The target is plasmid stabilization protein ParE from Caulobacter.

Target sequence: MGFRLSRKADEDIIRLYVEGAGQFGEAQAERYYADLRRTLSVLAAYPFAAREHTELRPPVRIHPFRSHIIVYVVDGEDILILRVRHALEDWQRDPR

Starting antibody Fv, numbered sequentially along each chain: VH: QITLKESGPTLVKPTQTLTLTCTVSGFSLTSFGVHWIRQPPGKALEWLGVIFGNGKKLYNAAFMSRLTITKDNSKNQVVLTMNNMDPVDTATYYCARTEGYNLEFDYWGQGTLVTVSS VL: DIQMTQSPSSLSASVGDRVTITCKASQDVSTSLAWYQQKPGKAPKLLIYDASERFTGVPDRFSGSGYGTDFTFTISSLQPEDIATYFCQQYFLGPLTFGQGTKLEIK

In silico complex, binder last:
């Protein structure tokens, strides 16, 4: 069981790295990225650990990672990572 | 020494706009998030919103129609503006900071009580 | 929104007692939970983050544990200076939410 990144998830990860490197320094951003990848691998091994949020359309699973959330679905034998969003952005509806 | 301090009016009339300033020391606003949190008397704290080091802002949906957070990095100031105040908005208002990719608040201001009454 | 329910709402104990406060989340927050101490008229202070990690300079009599929805904060031996309100905060998903607090007093 492995994981695949959607185009948007890949862009999300690039953004969190680039913004974090500029704001907090490259070392912290690299460590955060490495930890994120480890979490994705663990999640692929235990894909049903996170609750499915059927109130969302389509239903997705949400797993926390520090200040971010990992949004994914189970897709056959793999997981598909749909988004990696800042935890506060997903619930804020803030256009600013 | 890291400090945050809230300042502004302590009394506001209903429908008026509240403006509070958080003045920070011991860290750069370009590298840390500063949040606004309030506590109504006898109730739990309520998170209002954040401005991050890069200027990105996020608001609690319950308040975002009347809430604005801005900052001036060179003056070490973060400003909360809340329109159309109501007596239910009476609370102690705090600013607090987060470091890096963290969302726990490592340092808080002492808070300022704002009373909204006619 | 994730509701944080804290108990007890108030608590009276003697110096030297072991004190336990609980915090329950309305849904799974993993270990994304912090505990704060607030004395009257003072700024809140961070004590515990990531459910169990002590913040810098926090005495080792303060500890936290838990995962998911049920969290416990413990003072192993109550000291006079520990009179305060204690509250939890989840940071799993926005909006950030807080327990209502537990007022701790000395008998």

All structures and outcomes here come from comparing computer predictions of the complex, and none has been measured.

Problem: Heavy-chain S31 only grazes target Q23 and F24. Does predicted binding survive S31K intact?

Solution: Yes, intact. Lysine makes the same glancing contact, so its length and charge seem to go unused. The starting design remains the current lead.

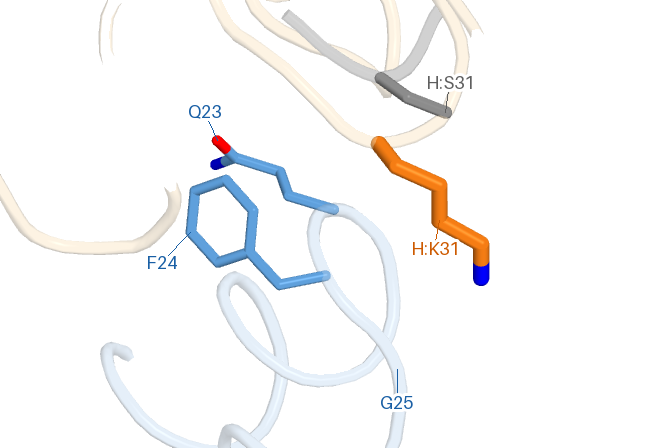
Heavy-chain S31K near target Q23, F24 and G25, with the old side chain gray, the new one orange and target residues blue. Here and below, any dashes link polar atoms that lie close in one sampled model; the text goes by what most predictions agree on, which may be fewer bonds.

Problem: Heavy-chain L58 rests against target L88 and E89, heavy-chain N102 hydrogen-bonds to target R66, and light-chain L93 contacts target I69 and W91. Suppose heavy-chain L58T and N102Q and light-chain L93W were present. Would this be a poorer binder?

Solution: No, it is predicted to be about as good, and the lead stays. T58 keeps target L88, while the other two make only faint contact. The contacts do not explain this tolerance.

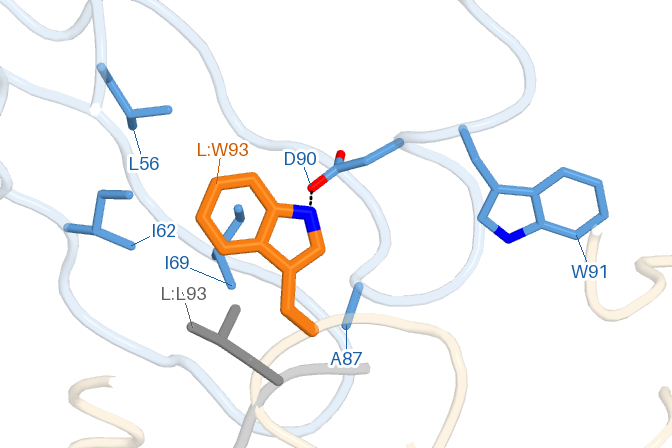
Light-chain L93W among target L56, I62, I69, A87 and W91.

Problem: Light-chain G94 shares a backbone-to-backbone hydrogen bond with target A87. Is it true that the G94S candidate binds more poorly than the current lead?

Solution: Yes, predicted binding is weaker, and the candidate cannot be placed reliably on the target. The loop may need a backbone shape that glycine adopts more easily.

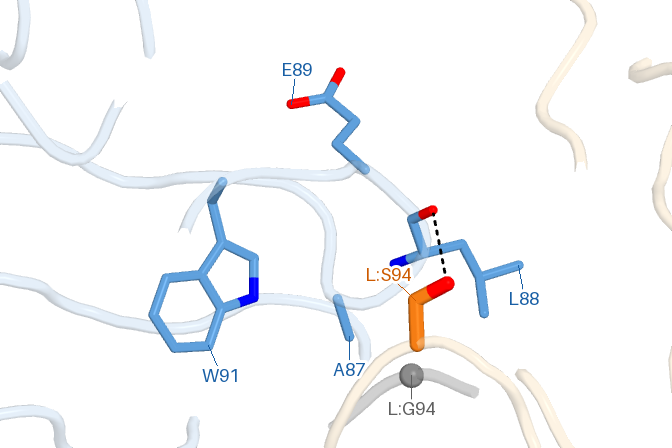
Light-chain G94S near target A87, L88, E89 and W91.

Problem: Heavy-chain N54 touches target Q23 and hydrogen-bonds to it through its own backbone, heavy-chain K57 has no lasting contact, and light-chain F92 lies against target P64. Does combining heavy-chain N54K and K57N with light-chain F92Y favour binding or disfavour it?

Solution: Neither, the prediction suggests, so the lead stays. K54 lies against target G22 and Q23. Y92 contacts target I62 and P64 and hydrogen-bonds to the I62 backbone. Heavy-chain L103 loses target H86, so gains and losses may cancel.

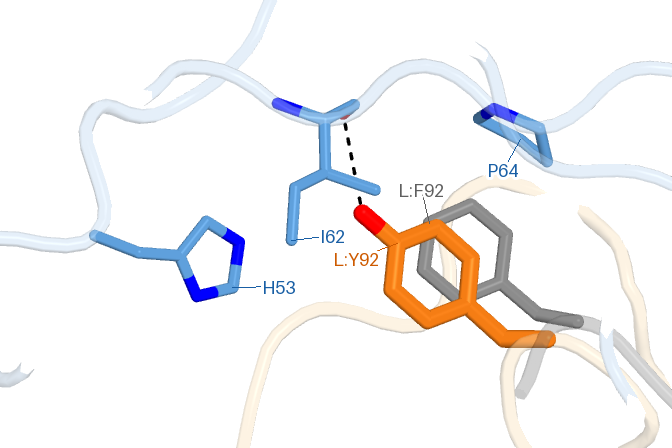
Light-chain F92Y beside target H53, I62 and P64.

Problem: Heavy-chain Y101 nestles among target G20, F24, Q28, Y32 and H68, with hydrogen bonds to S67 and the L16 backbone. Heavy-chain L103 touches target S67, H86 and L88, and light-chain F92 touches target P64. What is the binding outcome of heavy-chain Y101N and L103W with light-chain F92W?

Solution: A large predicted reduction, with no dependable binding geometry. Losing the tyrosine ring or crowding in two tryptophans could each be responsible.

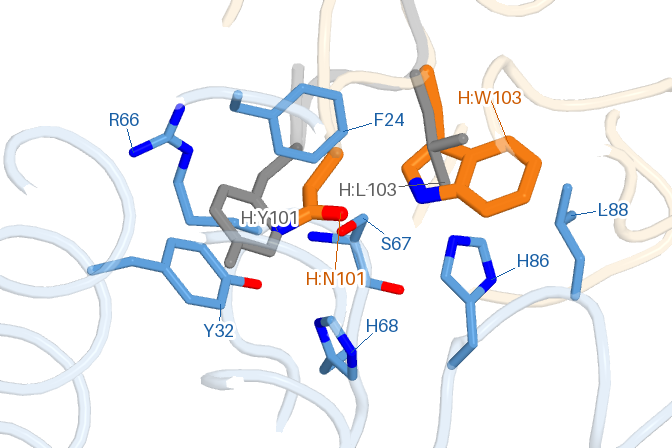
Heavy-chain Y101N and L103W, laid onto the earlier design's pose, near target F24, Y32, S67, H86 and L88.

Problem: Heavy-chain F52 touches target H86, the heavy-chain G53 backbone hydrogen-bonds to target Q23, and heavy-chain Y101 fills the pocket by target F24 and Y32. Does binding survive F52D, G53L and Y101F together?

Solution: No, it is predicted to weaken greatly, and the modelled arrangement is too uncertain to show contacts. A buried charge, a crowded turn or a missing hydroxyl might contribute.

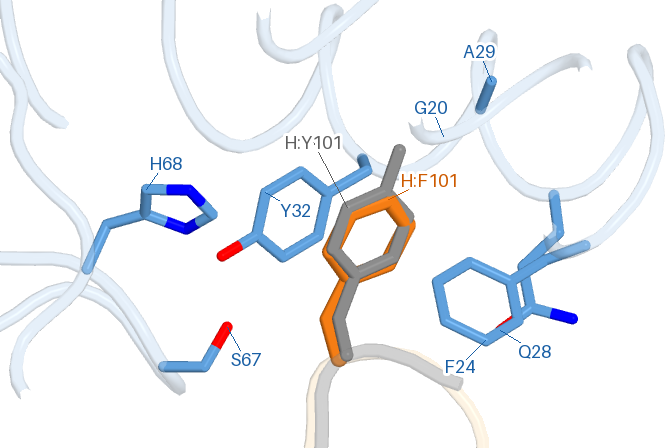
Heavy-chain Y101F among target G20, F24, Q28 and Y32.

Problem: Suppose heavy-chain F52L alone were present, replacing the ring that leans on target H86. Would this be a poorer binder?

Solution: No, a far better one in the prediction, and it becomes the current lead. Leucine only brushes target Q23 and H86, but other heavy-chain residues adjust. S31 gains a hydrogen bond to the target Q23 backbone, L58 takes over target H86 from L103, and Y101 trades target H68 for R66. A smaller nonpolar side chain probably lets the loops settle better.

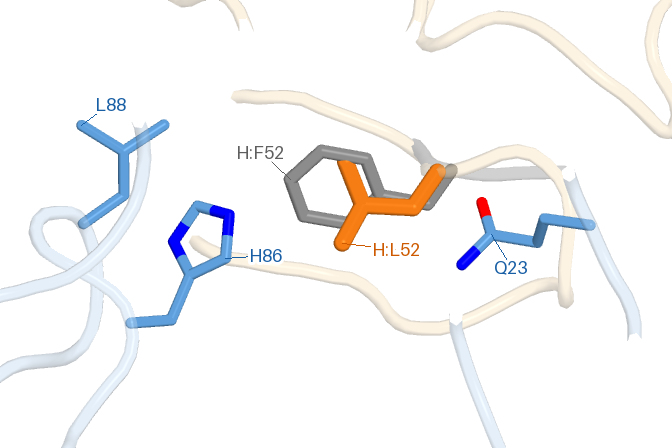
Heavy-chain F52L near target Q23, H86 and L88.

Problem: Heavy-chain V50 grazes target L88, and light-chain L93 touches target I69. Heavy-chain Y101 now contacts target G20, F24, Q28, Y32 and R66, with backbone hydrogen bonds to S67. Is it true that heavy-chain V50T and Y101N with light-chain L93Y weaken binding?

Solution: Yes, predicted binding falls sharply. T50 still grazes target L88, and Y93 shifts to target A87, W91 and Q92. N101 loses target G20, F24 and Q28, and two hydrogen bonds to target Q23 disappear elsewhere. An underfilled pocket is plausible, though no substitution is isolated.

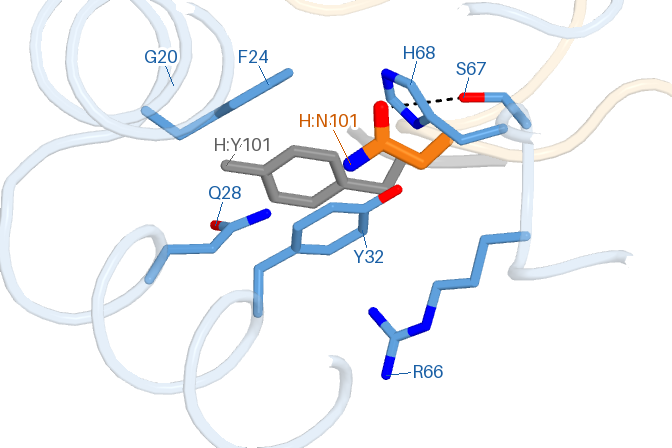
Heavy-chain Y101N among target G20, F24, Q28, Y32 and R66.

Problem: Heavy-chain Y101F alone removes just the hydroxyl from the ring between target F24 and Y32. Does it favour binding or disfavour it?

Solution: It disfavours predicted binding. Phenylalanine keeps the contacts and adds target H68, so they do not explain the loss. The hydroxyl, hydrogen-bonded to the target L16 backbone in the starting design, may still suit a polar spot.

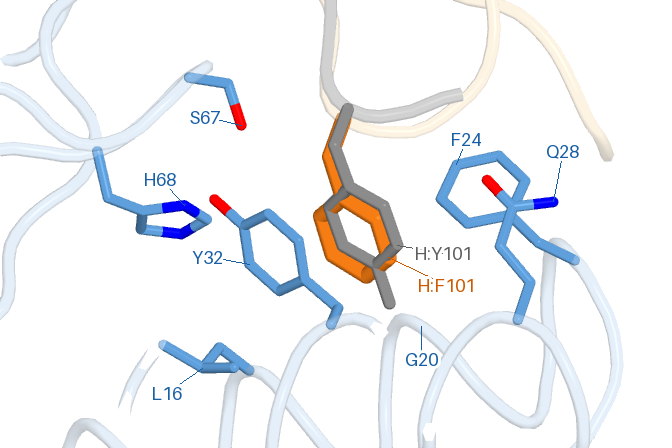
Heavy-chain Y101F near target L16, F24, Y32 and H68.

Problem: Heavy-chain G53 hydrogen-bonds through its backbone to target Q23. What is the binding outcome of G53S?

Solution: A predicted reduction. Serine touches and hydrogen-bonds to target Q23, but heavy-chain S31 loses its own bond there. Even a small side chain may disturb this close fit.

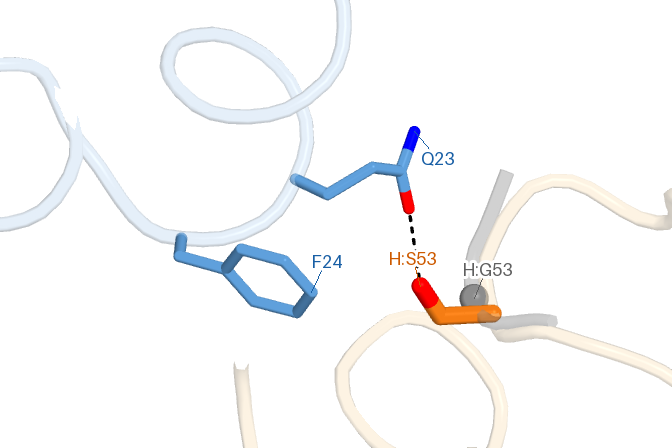
Heavy-chain G53S beside target Q23 and F24.

Problem: Heavy-chain G100 skims target F24 and Q28. Does binding survive G100M intact?

Solution: No, it is predicted to weaken. Methionine and heavy-chain S31 both settle against target F24, but S31 loses its hydrogen bond and heavy-chain Y101 loses target G20 and Q28. The added bulk seems to displace a more valuable neighbour.

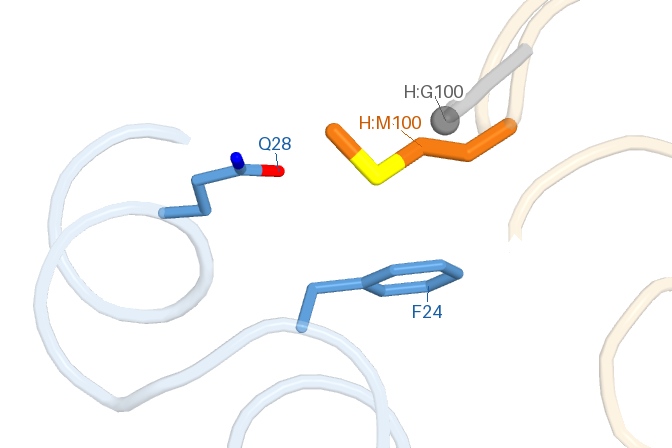
Heavy-chain G100M beside target F24 and Q28.

Problem: Suppose heavy-chain Y101W enlarged the ring held by target G20, F24, Q28, Y32 and R66. Would this be a poorer binder?

Solution: Yes, a far poorer one is predicted. Tryptophan adds packing with target A29, S67 and H68 but loses R66 and one hydrogen bond to S67. Heavy-chain S31 also loses its bond to target Q23. The ring may be too large to seat properly.

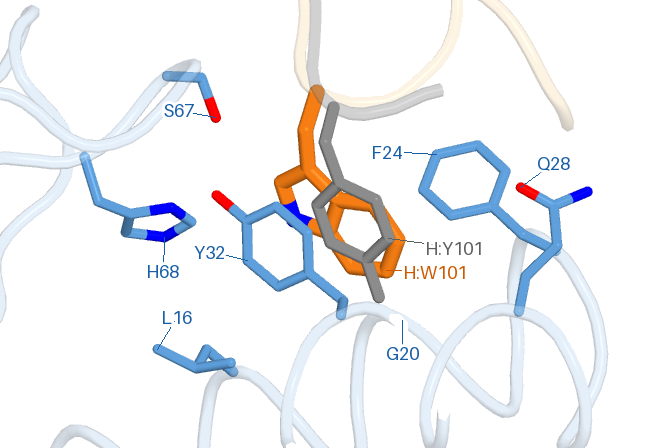
Heavy-chain Y101W among target F24, Y32, S67 and H68.

Problem: Heavy-chain S31 hydrogen-bonds to the target Q23 backbone. Is it true that the S31N candidate binds more poorly?

Solution: No, predicted binding is comparable, and the lead stays. Asparagine keeps the bond, suggesting that either polar side chain serves. A new hydrogen bond from light-chain Q27 to target R51 brings no evident benefit.

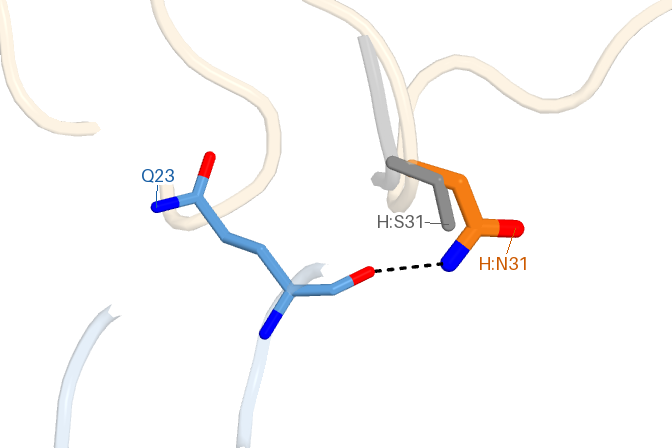
Heavy-chain S31N beside target Q23.

Problem: Light-chain S32 scarcely reaches target P64. Does S32M favour binding or disfavour it?

Solution: It favours predicted binding and joins heavy-chain F52L in the current lead. Methionine lies against target P64 and R66, probably filling spare room beside the proline ring and the nonpolar stem of the arginine.

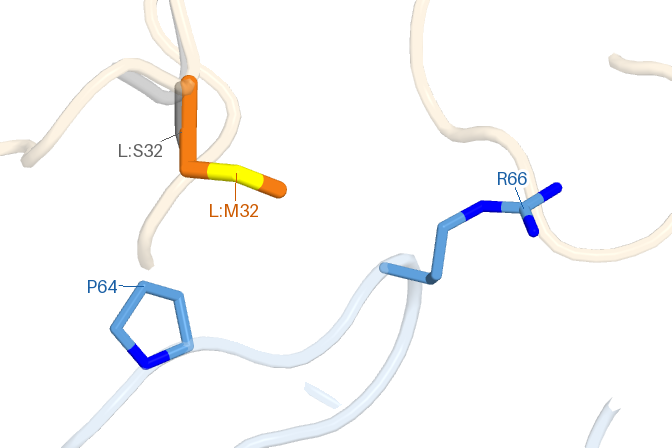
Light-chain S32M beside target P64 and R66.

Problem: Light-chain F92 now covers target I62 and P64. What is the binding outcome of F92V?

Solution: A large predicted reduction. Valine reaches only target P64, which light-chain S30 no longer touches. Heavy-chain Y101 gains target A29 but loses R66 and the backbone-to-backbone bond with S67. The ring at light-chain 92 appears to steady the wider interface.

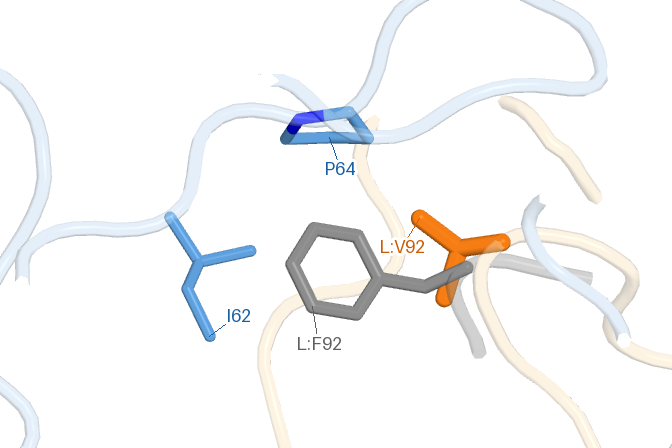
Light-chain F92V beside target I62 and P64.

Problem: Heavy-chain L58 contacts target H86, L88 and E89, while heavy-chain F32 and E104 have no lasting target contact. Does binding survive F32S, L58Y and E104Y together?

Solution: Yes, and it is predicted to improve, so all three enter the current lead. Y58 covers the same residues, while S32 and Y104 remain without steady contact. Heavy-chain K56 switches its salt bridge from target E89 to E19, and heavy-chain S31 loses its bond to target Q23. Broader packing by Y58 or indirect loop changes could help, but the credit cannot be divided.

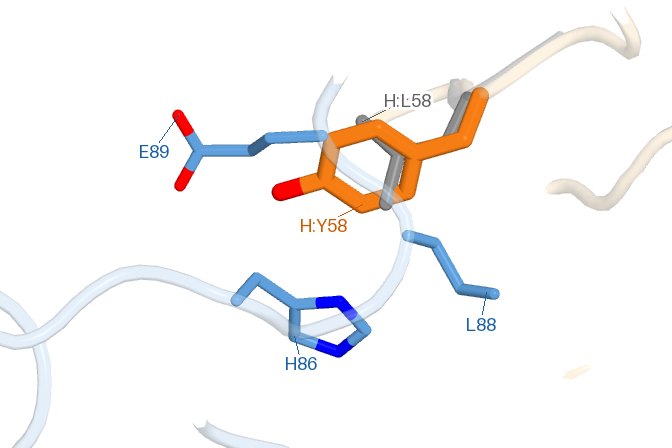
Heavy-chain L58Y against target H86, L88 and E89.

Problem: Heavy-chain Y101 still contacts target G20, F24, Q28, Y32 and R66 and bonds to the S67 backbone. Suppose Y101D were present. Would this be a poorer binder?

Solution: Yes, predicted binding is much poorer. Aspartate touches only target R66 and S67, hydrogen-bonding to the latter. Despite some new contacts elsewhere, heavy-chain G53 and N54 lose their bonds to target Q23, and heavy-chain N102 its bond to target R66. A short, charged side chain probably suits this aromatic pocket badly.

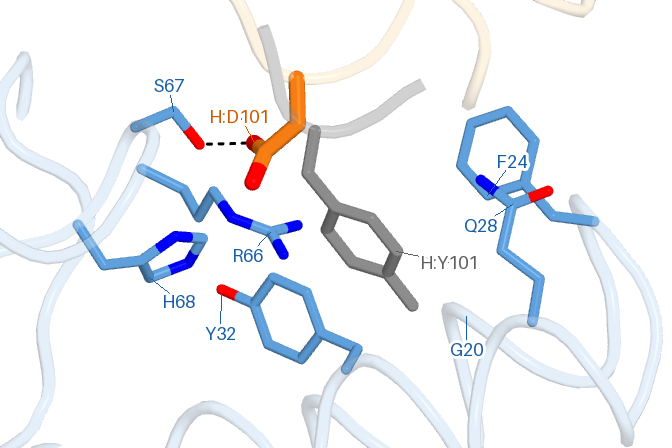
Heavy-chain Y101D among target F24, Y32, R66 and S67.

The best design carries heavy-chain F32S, F52L, L58Y and E104Y with light-chain S32M. Its interface is modelled with confidence, and it is predicted to bind far better than the starting design.

Final sequence: VH: QITLKESGPTLVKPTQTLTLTCTVSGFSLTSSGVHWIRQPPGKALEWLGVILGNGKKYYNAAFMSRLTITKDNSKNQVVLTMNNMDPVDTATYYCARTEGYNLYFDYWGQGTLVTVSS VL: DIQMTQSPSSLSASVGDRVTITCKASQDVSTMLAWYQQKPGKAPKLLIYDASERFTGVPDRFSGSGYGTDFTFTISSLQPEDIATYFCQQYFLGPLTFGQGTKLEIK

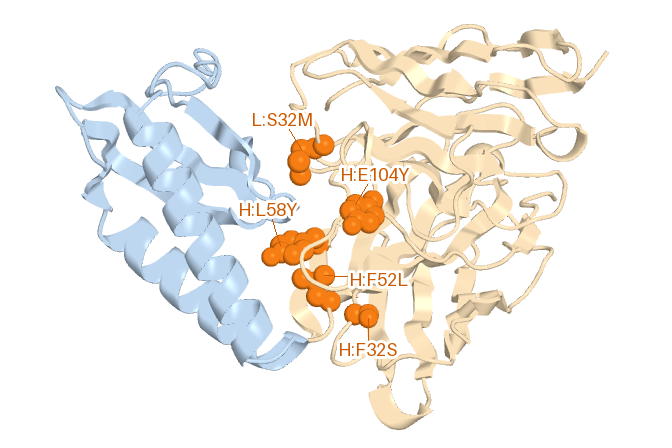
The final complex, with the target pale blue, the binder pale orange and side chains that differ from the start as orange spheres.

Against ParE, the predictions favour tyrosine at heavy-chain 101, in the pocket around target F24 and Y32. They also favour an aromatic ring at light-chain 92 over target I62 and P64, methionine at light-chain 32 against target P64 and R66, and leucine over phenylalanine at heavy-chain 52. The best model surrounds target L88 with heavy-chain W47, Y58 and L103 and light-chain L96, although Y58 is supported only together with heavy-chain S32 and Y104. Heavy-chain 31 tolerates other polar residues.

The predictions disfavour replacing the glycines at heavy-chain 53 and 100 or light-chain 94, shrinking light-chain F92 to valine, and shortening, enlarging or removing the hydroxyl of heavy-chain Y101. Added bulk appears to help only where it leaves neighbouring residues well seated.